# Nanobody variants against a Sulfolobales thioredoxin

A phenylalanine in a surface loop marked the centre of this site on thioredoxin from Sulfolobales, with an acidic loop and a charged helix nearby. All structures and binding effects described here came from evaluating computer-built interfaces, and none was measured.

Target sequence: MKAKKLILVTSESHPSHKAFLKVTEDLSKELNIEKEIKIEDYSFLTDYGEKDDFGMPFLPQLLIQTEDGKIIPVLTQMPFNQKLQPDPEKGKEEALNKIKNIT

Starting nanobody: EVKLVESGGGLVQPGGSLRLSCAASGFSIPRFQLAWYRQTPGKQRDLVADITRGGRTTYGDSVKGRFTISRDNTKNTVYLQMNSLKPEDTAVYYCTAVRFYESPSGEKLVSWGQGTQVTVSS

Predicted complex (target, then binder):
């Protein structure tokens, strides 16, 4: 089973938005797969996203679509560097690890 | 009340071991990145180790191979196992929890402990 497409559901106002974009772009290049960006698509996250402690969708989330059509979250919280700022390199590593465990 | 409480510090001889614990109360840690920082007098606070929500760890160069960070989400606690301690490890050790809040605005939430003293000397 292979990852076919990356799907980022995000909001431009979220502090981790730019870091999620960076991870999505870098993974798209590294895996040589398409990416799709969805803005504030809570409906999509209700269907496929990780939920918060109250069962509600939240963003940003990066998901993959597999060749068999499954849609699975692979990064739902951006890690922080030593200065407590978003760390897209660490985030990319976490997403890749999750993708390897799925595929 | 939201707080982090460190314990396990103390005086130890070079080459010895200590295990620091940091218990969270008033909030649950599973959605947080957790870390240990340390500060010596006259210096900036340095990262010792962190552990992401997903379990990926990062270590400062001077402690790599000697220290191990871990988390137990069911006990709401983060640990630092410190082996082969050196005088240079003498510092106040601080526990940290950080995440983005899930609201659309995504406010950053940071909590710091009050610190525990570790002293490595003969």
């Amino acid at each position: 089973m292979k990852a076919k497409k990356l799907i980022l559901v995000t909001s431009e106002s979220h502090p981790s938005h730019k870091a999620f974009l960076k991870v999505t772009e870098d993974l798209s290049k590294e895996l040589n797969i398409e990416k799709e960006i969805k803005i504030e698509d809570y409906s999509f996250l209700t269907d496929y996203g990780e939920k918060d402690d109250f069962g509600m969708p939240f963003l940003p989330q990066l998901l993959i679509q597999t060749e068999d059509g499954k849609i699975i979250p692979v990064l739902t919280q951006m890690p922080f560097n030593q200065k407590l700022q978003p760390d897209p390199e660490k985030g990319k590593e976490e997403a890749l690890n999750k993708i390897k465990n799925i595929t | 009340e939201v707080k982090l409480v460190e314990s396990g510090g103390g005086l130890v001889q070079p080459g010895g071991s200590l295990r620091l614990s940091c218990a969270a109360s008033g909030f649950s840690i599973p959605r947080f990145q957790l870390a240990w920082y340390r500060q010596t007098p006259g210096k900036q606070r340095d990262l010792v180790a962190d552990i992401t929500r997903g379990g990926r760890t990062t270590y400062g160069d001077s402690v790599k191979g000697r220290f191990t960070i871990s988390r137990d989400n069911t006990k709401n606690t983060v640990y630092l196992q410190m082996n082969s301690l050196k005088p240079e490890d003498t510092a106040v050790y601080y526990c940290t929890a950080v995440r983005f809040y899930e609201s659309p605005s995504g406010e950053k939430l940071v909590s710091w402990g009050q610190g525990t003293q570790v002293t490595v000397s003969s």

Residues are numbered sequentially along each chain, not by an antibody scheme. In the starting model, target Phe80 was surrounded by binder Gln33, Val98, Phe100 and Lys108. CDR1 reached the target's acidic loop, Glu50 to Asp53, while CDR2 faced the helix bearing Lys90, Glu93 and Glu94. Each mutant was built from and compared with the template, meaning the best design up to that point.

## 1. T52D, R56K, V98T

Together, T52D, R56K and V98T were predicted to destabilize the complex greatly. In the template, binder Thr52 hydrogen-bonded to target Glu94, Arg56 formed a salt bridge with target Glu93, and Val98 lay against target Phe80 and Leu84. The mutant could not be placed reliably. An aspartate beside Glu94 may have been repelled, but no replacement could be blamed individually.

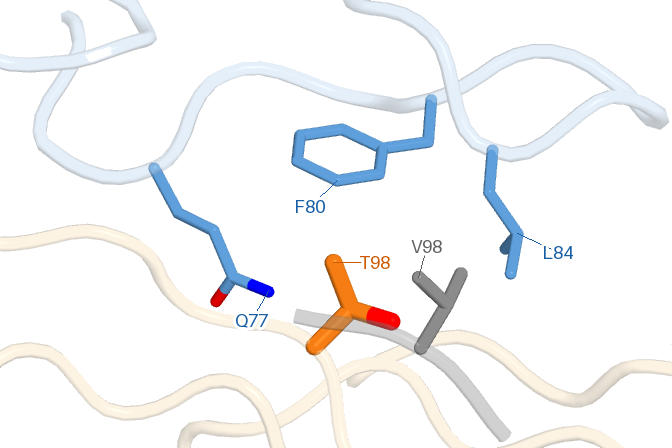
V98T near target Gln77, Phe80 and Leu84, with the old side chain gray, the new one orange and target residues blue. In every panel, a dashed line is a polar contact in that particular model; the text follows the consensus of the predictions, so the two can differ.

## 2. Q33M, R56H, V110T

Predicted affinity fell sharply with Q33M, R56H and V110T. Binder Gln33 had rested on target Phe80 and hydrogen-bonded to its backbone, Arg56 had paired with target Glu93, and Val110 had covered target Leu84. No dependable model emerged, so it was unclear whether polar or hydrophobic losses mattered more.

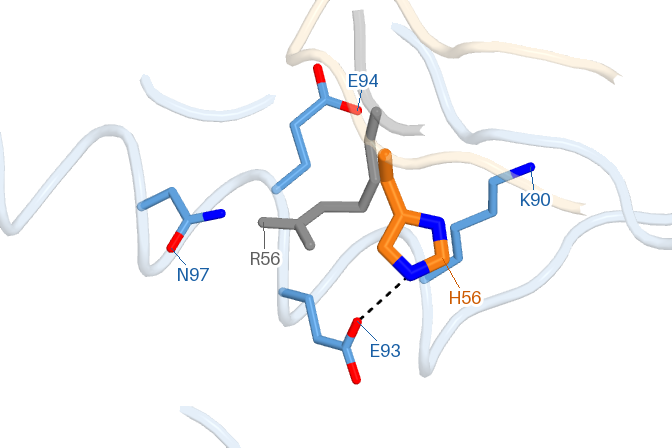
R56H beside target Lys90, Glu93, Glu94 and Asn97.

## 3. D50K

The replacement D50K caused a large decrease in predicted affinity. Binder Asp50, in CDR2, had made a salt bridge with target Lys90. The mutant's placement was uncertain, but reversing the charge probably turned that attraction into repulsion.

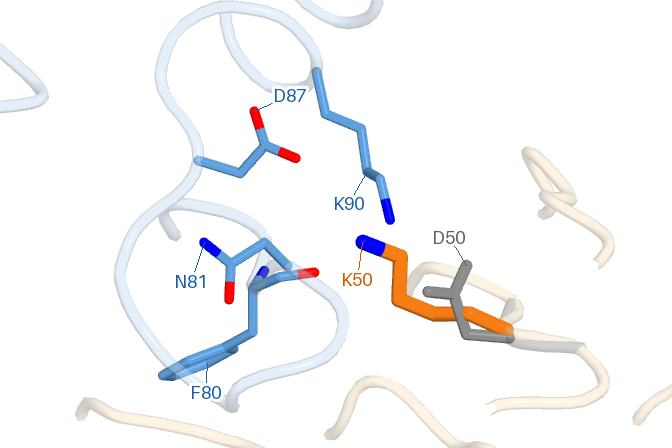
D50K laid onto the template's pose, near target Phe80, Asn81, Asp87 and Lys90.

## 4. V98A

V98A was predicted to destabilize the complex severely. Binder Val98, in CDR3, had sat against target Phe80 and Leu84. Alanine was probably too small to fill that hydrophobic space, although there was no trustworthy structure to confirm this.

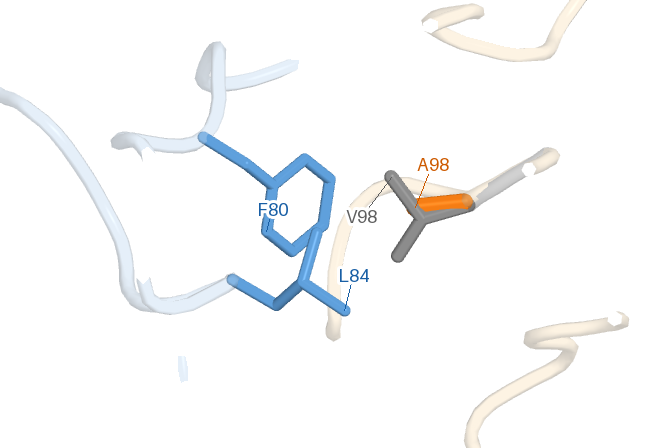
V98A overlaid on the template's pose beside target Phe80 and Leu84.

## 5. R31F

With R31F, predicted affinity dropped steeply. Binder Arg31, in CDR1, had formed salt bridges with target Glu50 and Asp53 and a hydrogen bond to the Lys51 backbone. The mutant's binding mode remained unresolved. A phenyl ring can supply neither interaction, which likely explained the loss.

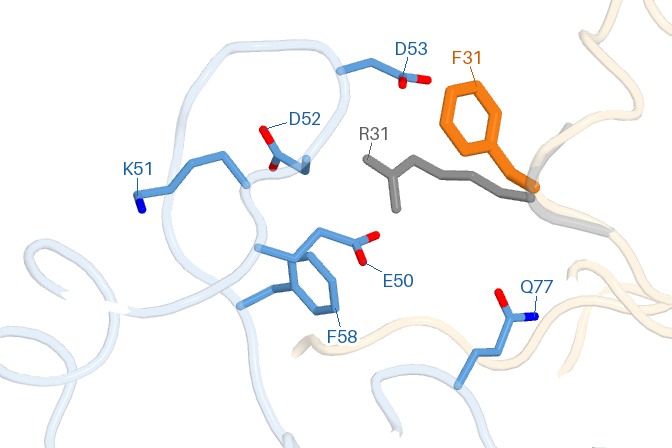
R31F on the template's pose, with target Glu50 to Asp53, Phe58 and Gln77.

## 6. Q33S, R99K, G106D

The mutant carrying Q33S, R99K and G106D had far lower predicted affinity. Its contacts could not be assigned with confidence. Binder Arg99 had only grazed target Gln77 and Phe80, as Gly106 had target His14 and Pro15. Serine may have been too short to keep Gln33's bond to the Phe80 backbone, but it was not tested alone.

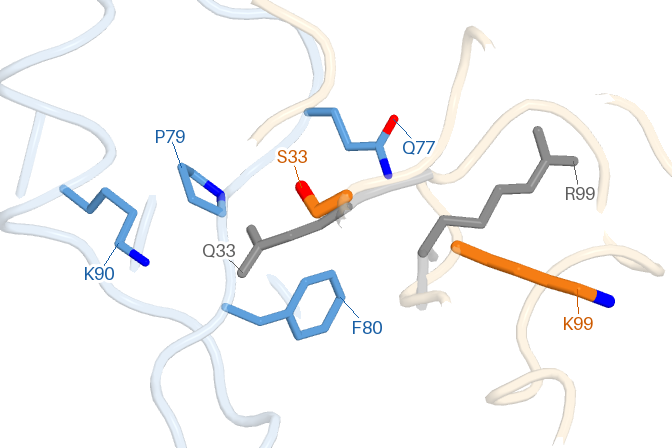
Q33S and R99K on the template's pose, near target Gln77, Pro79, Phe80 and Lys90.

## 7. R31Y, R99T, F100H

Strong destabilization was predicted for R31Y, R99T and F100H. Besides removing the charges of binder Arg31 and Arg99, they put a more polar ring where Phe100 had nestled among target His14, Pro15, Ser16, Phe80 and Pro86. No reliable arrangement was found, and the effects could not be separated.

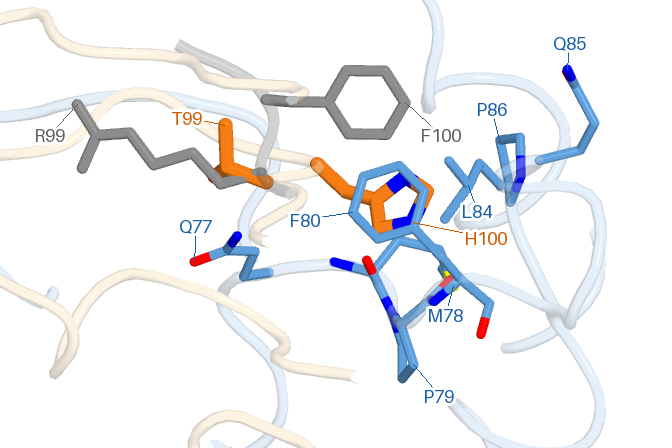
F100H and R99T on the template's pose, with target Gln77 to Phe80 and Leu84 to Pro86.

## 8. R56V

R56V was predicted to stabilize the complex greatly, and this mutant replaced the starting design as the template. Binder Arg56 had leaned on target Glu93 and Glu94, with a salt bridge to Glu93. Valine gave up the bridge but lay against both glutamates and Lys90. A compact nonpolar side chain may have suited the aliphatic stems of these charged helix residues.

Elsewhere, the backbones of binder Gly54 and Phe100 gained hydrogen bonds to target Glu94 and Gln77, respectively. Binder Thr52 lost its packing against Glu94, and Phe100 its contact with target Pro86.

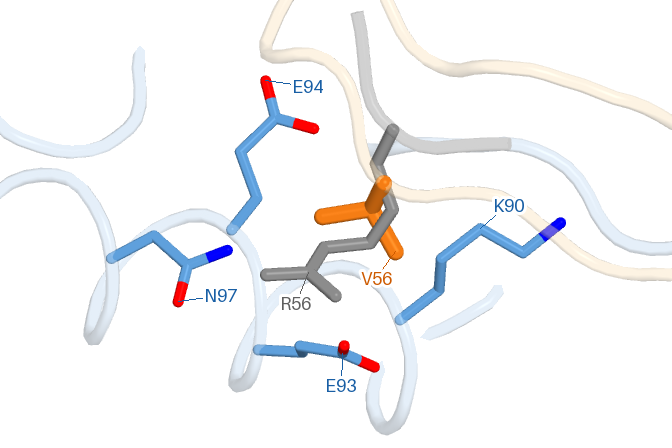
R56V beside target Lys90, Glu93, Glu94 and Asn97.

## 9. P30R

P30R left predicted affinity essentially unchanged, and the template was kept. Binder Pro30 had no persistent partner, whereas arginine formed a salt bridge with target Asp53. The bridge may have added little because binder Arg31 already engaged that aspartate.

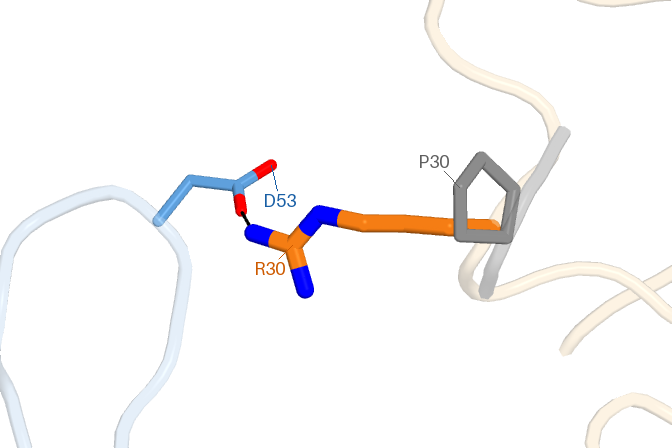
P30R beside target Asp53.

## 10. R53S

R53S was predicted to be about neutral and was not adopted. Binder Arg53 had made a salt bridge with target Glu50 and a hydrogen bond to Thr76. Serine lost both, stayed against target Gln77 and hydrogen-bonded to Glu94. Binder Phe100 regained target Pro86, while its backbone and that of Arg31 lost their bonds to Gln77. Gains and losses apparently balanced.

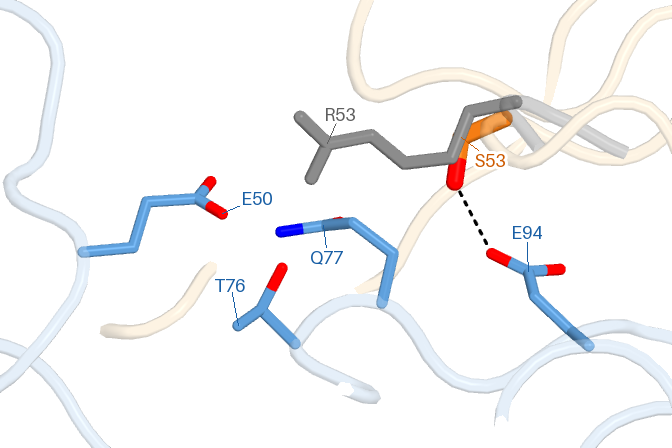
R53S among target Glu50, Thr76, Gln77 and Glu94.

## 11. R31Y, Q33M, G106I

Combining R31Y, Q33M and G106I greatly decreased predicted affinity. Binder Arg31's charge and Gln33's amide were removed, and bulk was added near target His14 and Pro15. The mutant had no well-defined position, though weaker anchoring to the acidic loop and the Phe80 backbone was a plausible cause.

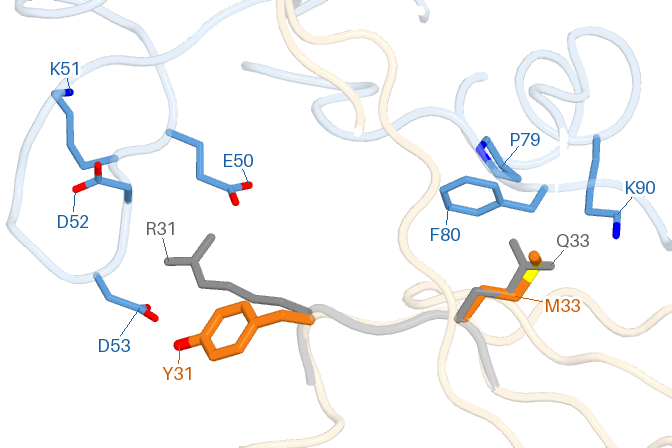
R31Y and Q33M on the template's pose, with target Glu50 to Asp53, Pro79, Phe80 and Lys90.

## 12. R31Y, R53M, F100Y

R31Y, R53M and F100Y were predicted to leave the complex much less stable. Binder Tyr31 only brushed target Asp53 and Gln77. Met53 kept contact with Gln77 but lacked the arginine's bonds to target Glu50 and Thr76. Tyr100 retained the phenylalanine's contacts and also lay against target His14 and Gln77. The lost salt bridges seemed the likeliest cause, consistent with R31F, but this mutant did not isolate them.

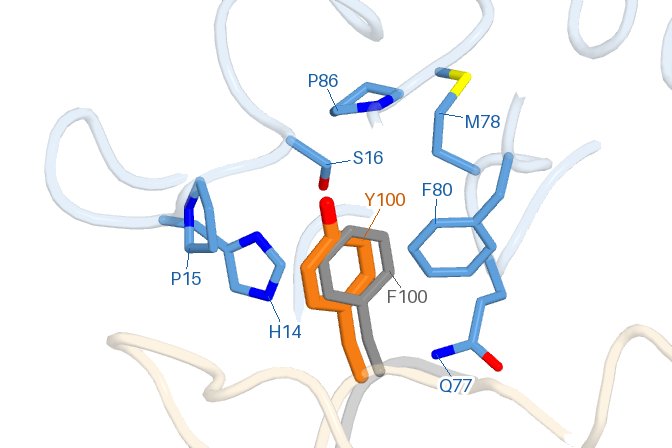
F100Y among target His14, Pro15, Ser16, Gln77, Met78, Phe80 and Pro86.

## 13. L109E

Predicted affinity held steady with L109E, so the template stood. Neither leucine nor glutamate at this CDR3 position made lasting contact with the target, which probably explained the tolerance.

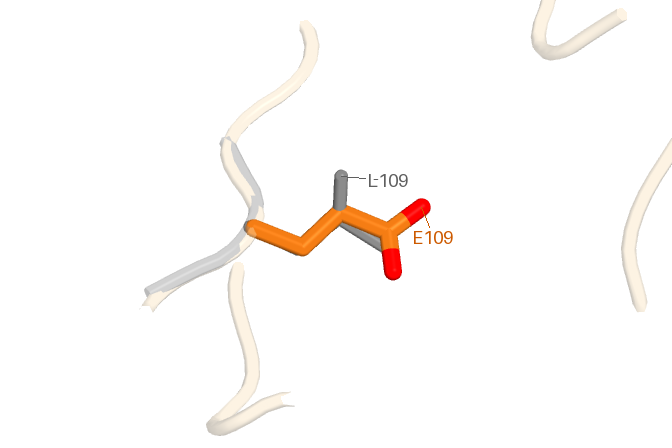
L109E, with no target residue near enough to be drawn.

## 14. G106E

G106E decreased predicted affinity. Binder Gly106 had skimmed target His14 and Pro15, and glutamate skimmed only Pro15, while binder Gln33 gained contact with target Pro79. These contacts did not explain the result. Glycine's flexibility may have helped shape CDR3.

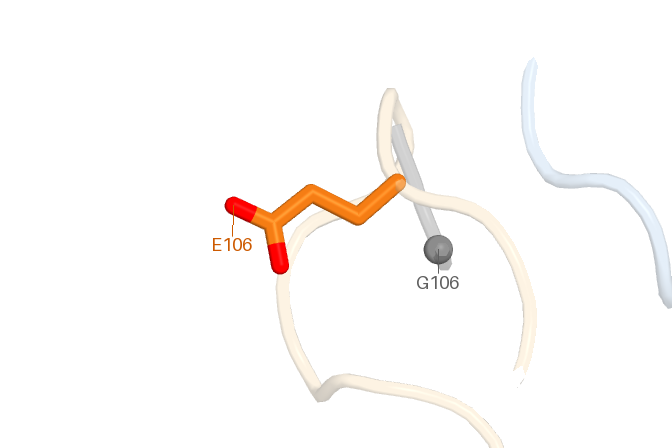
G106E, with the old binder laid onto the new pose and no target residue close enough to show.

## 15. G54R

A large destabilization was predicted for G54R. The backbone of binder Gly54 had hydrogen-bonded to target Glu94. Arginine instead rested on Glu94 and formed a salt bridge with target Glu50, but came close to target Lys98. Binder Phe100 regained target Pro86 and lost its backbone bond to Gln77. Repulsion from Lys98 and the missing hydrogen bonds may have outweighed the new bridge.

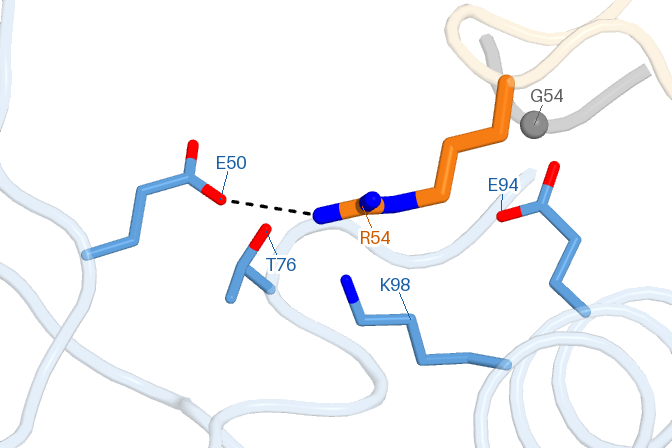
G54R among target Glu50, Thr76, Glu94 and Lys98.

## 16. R99Y

R99Y lowered predicted affinity by a wide margin. Binder Arg99 had made only glancing contact with target Asp53, Gln77 and Phe80, and tyrosine with Gln77 alone. However, binder Lys108 shifted its packing from target Phe80 to Leu84, Phe100 lost target Ser16, and Glu102 lost target Asp52. This suggested that Arg99 helped position the rest of CDR3.

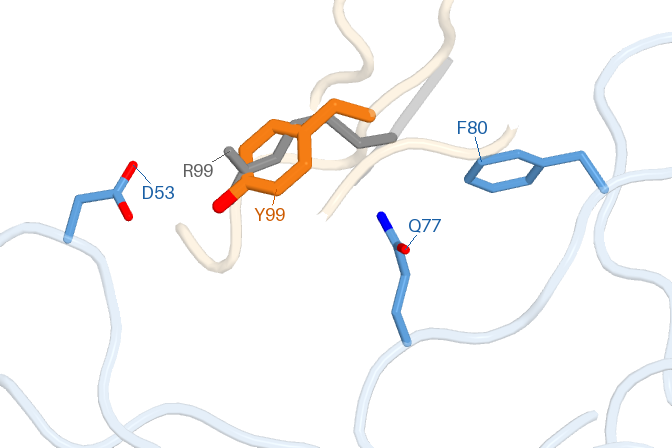
R99Y near target Asp53, Gln77 and Phe80.

## 17. Q33V, V98F, P104S

Predicted affinity was far lower after Q33V, V98F and P104S. No convincing complex was obtained. Valine could not reproduce binder Gln33's hydrogen bond, and phenylalanine may have crowded the space Val98 had filled beside target Phe80 and Leu84. Binder Pro104 had only lightly met target His14. Each replacement's share remained unknown.

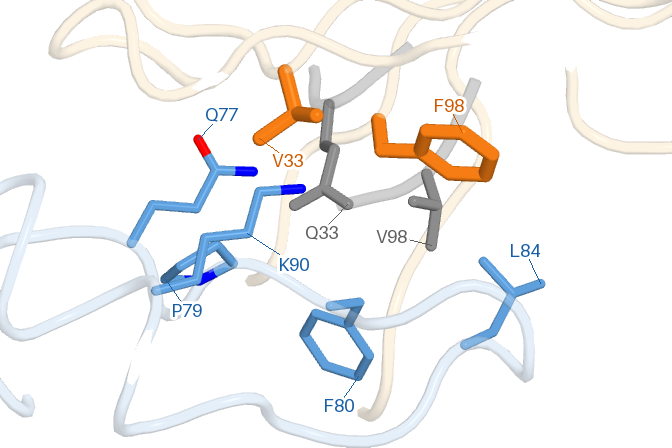
V98F and Q33V near target Gln77, Pro79, Phe80, Leu84 and Lys90.

## 18. P30R, R53S, Y101S

P30R, R53S and Y101S together increased predicted affinity, and all were carried forward. Binder Arg30 added a salt bridge with target Asp53. Ser53 gave up the arginine's bonds and only grazed target Gln77 and Glu94. Ser101 brushed target His14, whereas Tyr101 had no steady partner. Binder Phe100 gained target Met78 and Pro86, Val98 lost target Leu84, and Arg31 lost its packing against Asp53 and its backbone bond to Gln77.

P30R and R53S had each been neutral, and Y101S was never tried alone, so the gain could have come from Y101S or from the combination.

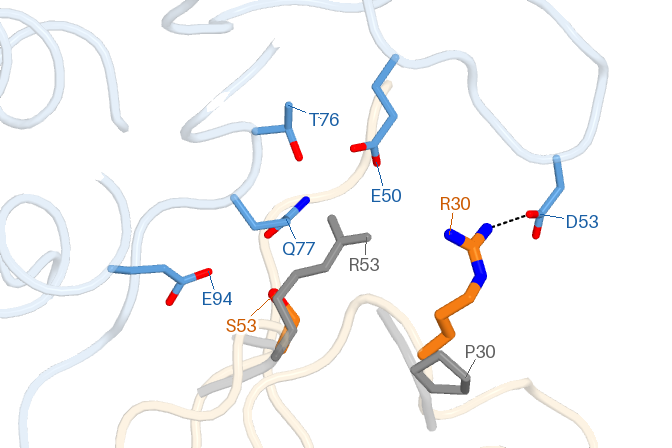
R53S and P30R with target Glu50, Asp53, Thr76, Gln77 and Glu94.

## The best design and what the target favored

Mutant 18 was the best overall. It differed from the start by P30R, R53S, R56V and Y101S, with far higher predicted affinity and a confidently modelled interface.

Final nanobody: EVKLVESGGGLVQPGGSLRLSCAASGFSIRRFQLAWYRQTPGKQRDLVADITSGGVTTYGDSVKGRFTISRDNTKNTVYLQMNSLKPEDTAVYYCTAVRFSESPSGEKLVSWGQGTQVTVSS

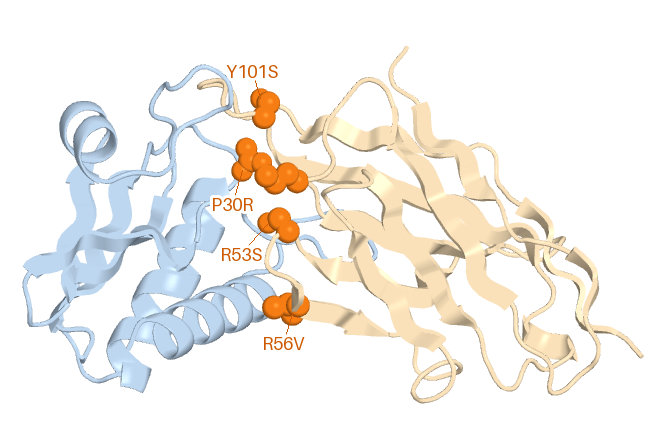
The whole final complex, with the target pale blue, the binder pale orange and side chains that differ from the start as orange spheres.

The predictions favored a close fit around target Phe80: a hydrogen-bonding glutamine at binder position 33, a valine-sized hydrophobe at 98 and an aromatic ring at 100, with Lys108 alongside. Of these, only position 98 was probed alone. Framework Tyr37 and Leu47 held the nearby target Gln82.

They also favored arginine at binder position 31 facing the acidic loop, aspartate at 50 opposite target Lys90, and a compact nonpolar residue at 56 against the helix, where binder Thr52, Gly54 and Thr58 supplied hydrogen bonds. Positions 30, 53 and 109 tolerated the single replacements tried.

The predictions argued against reversing the charge at 50, putting an aromatic residue at 31 or 99, shrinking Val98, or replacing Gly54 or Gly106 with a long charged side chain. An added salt bridge was not by itself enough to raise predicted affinity.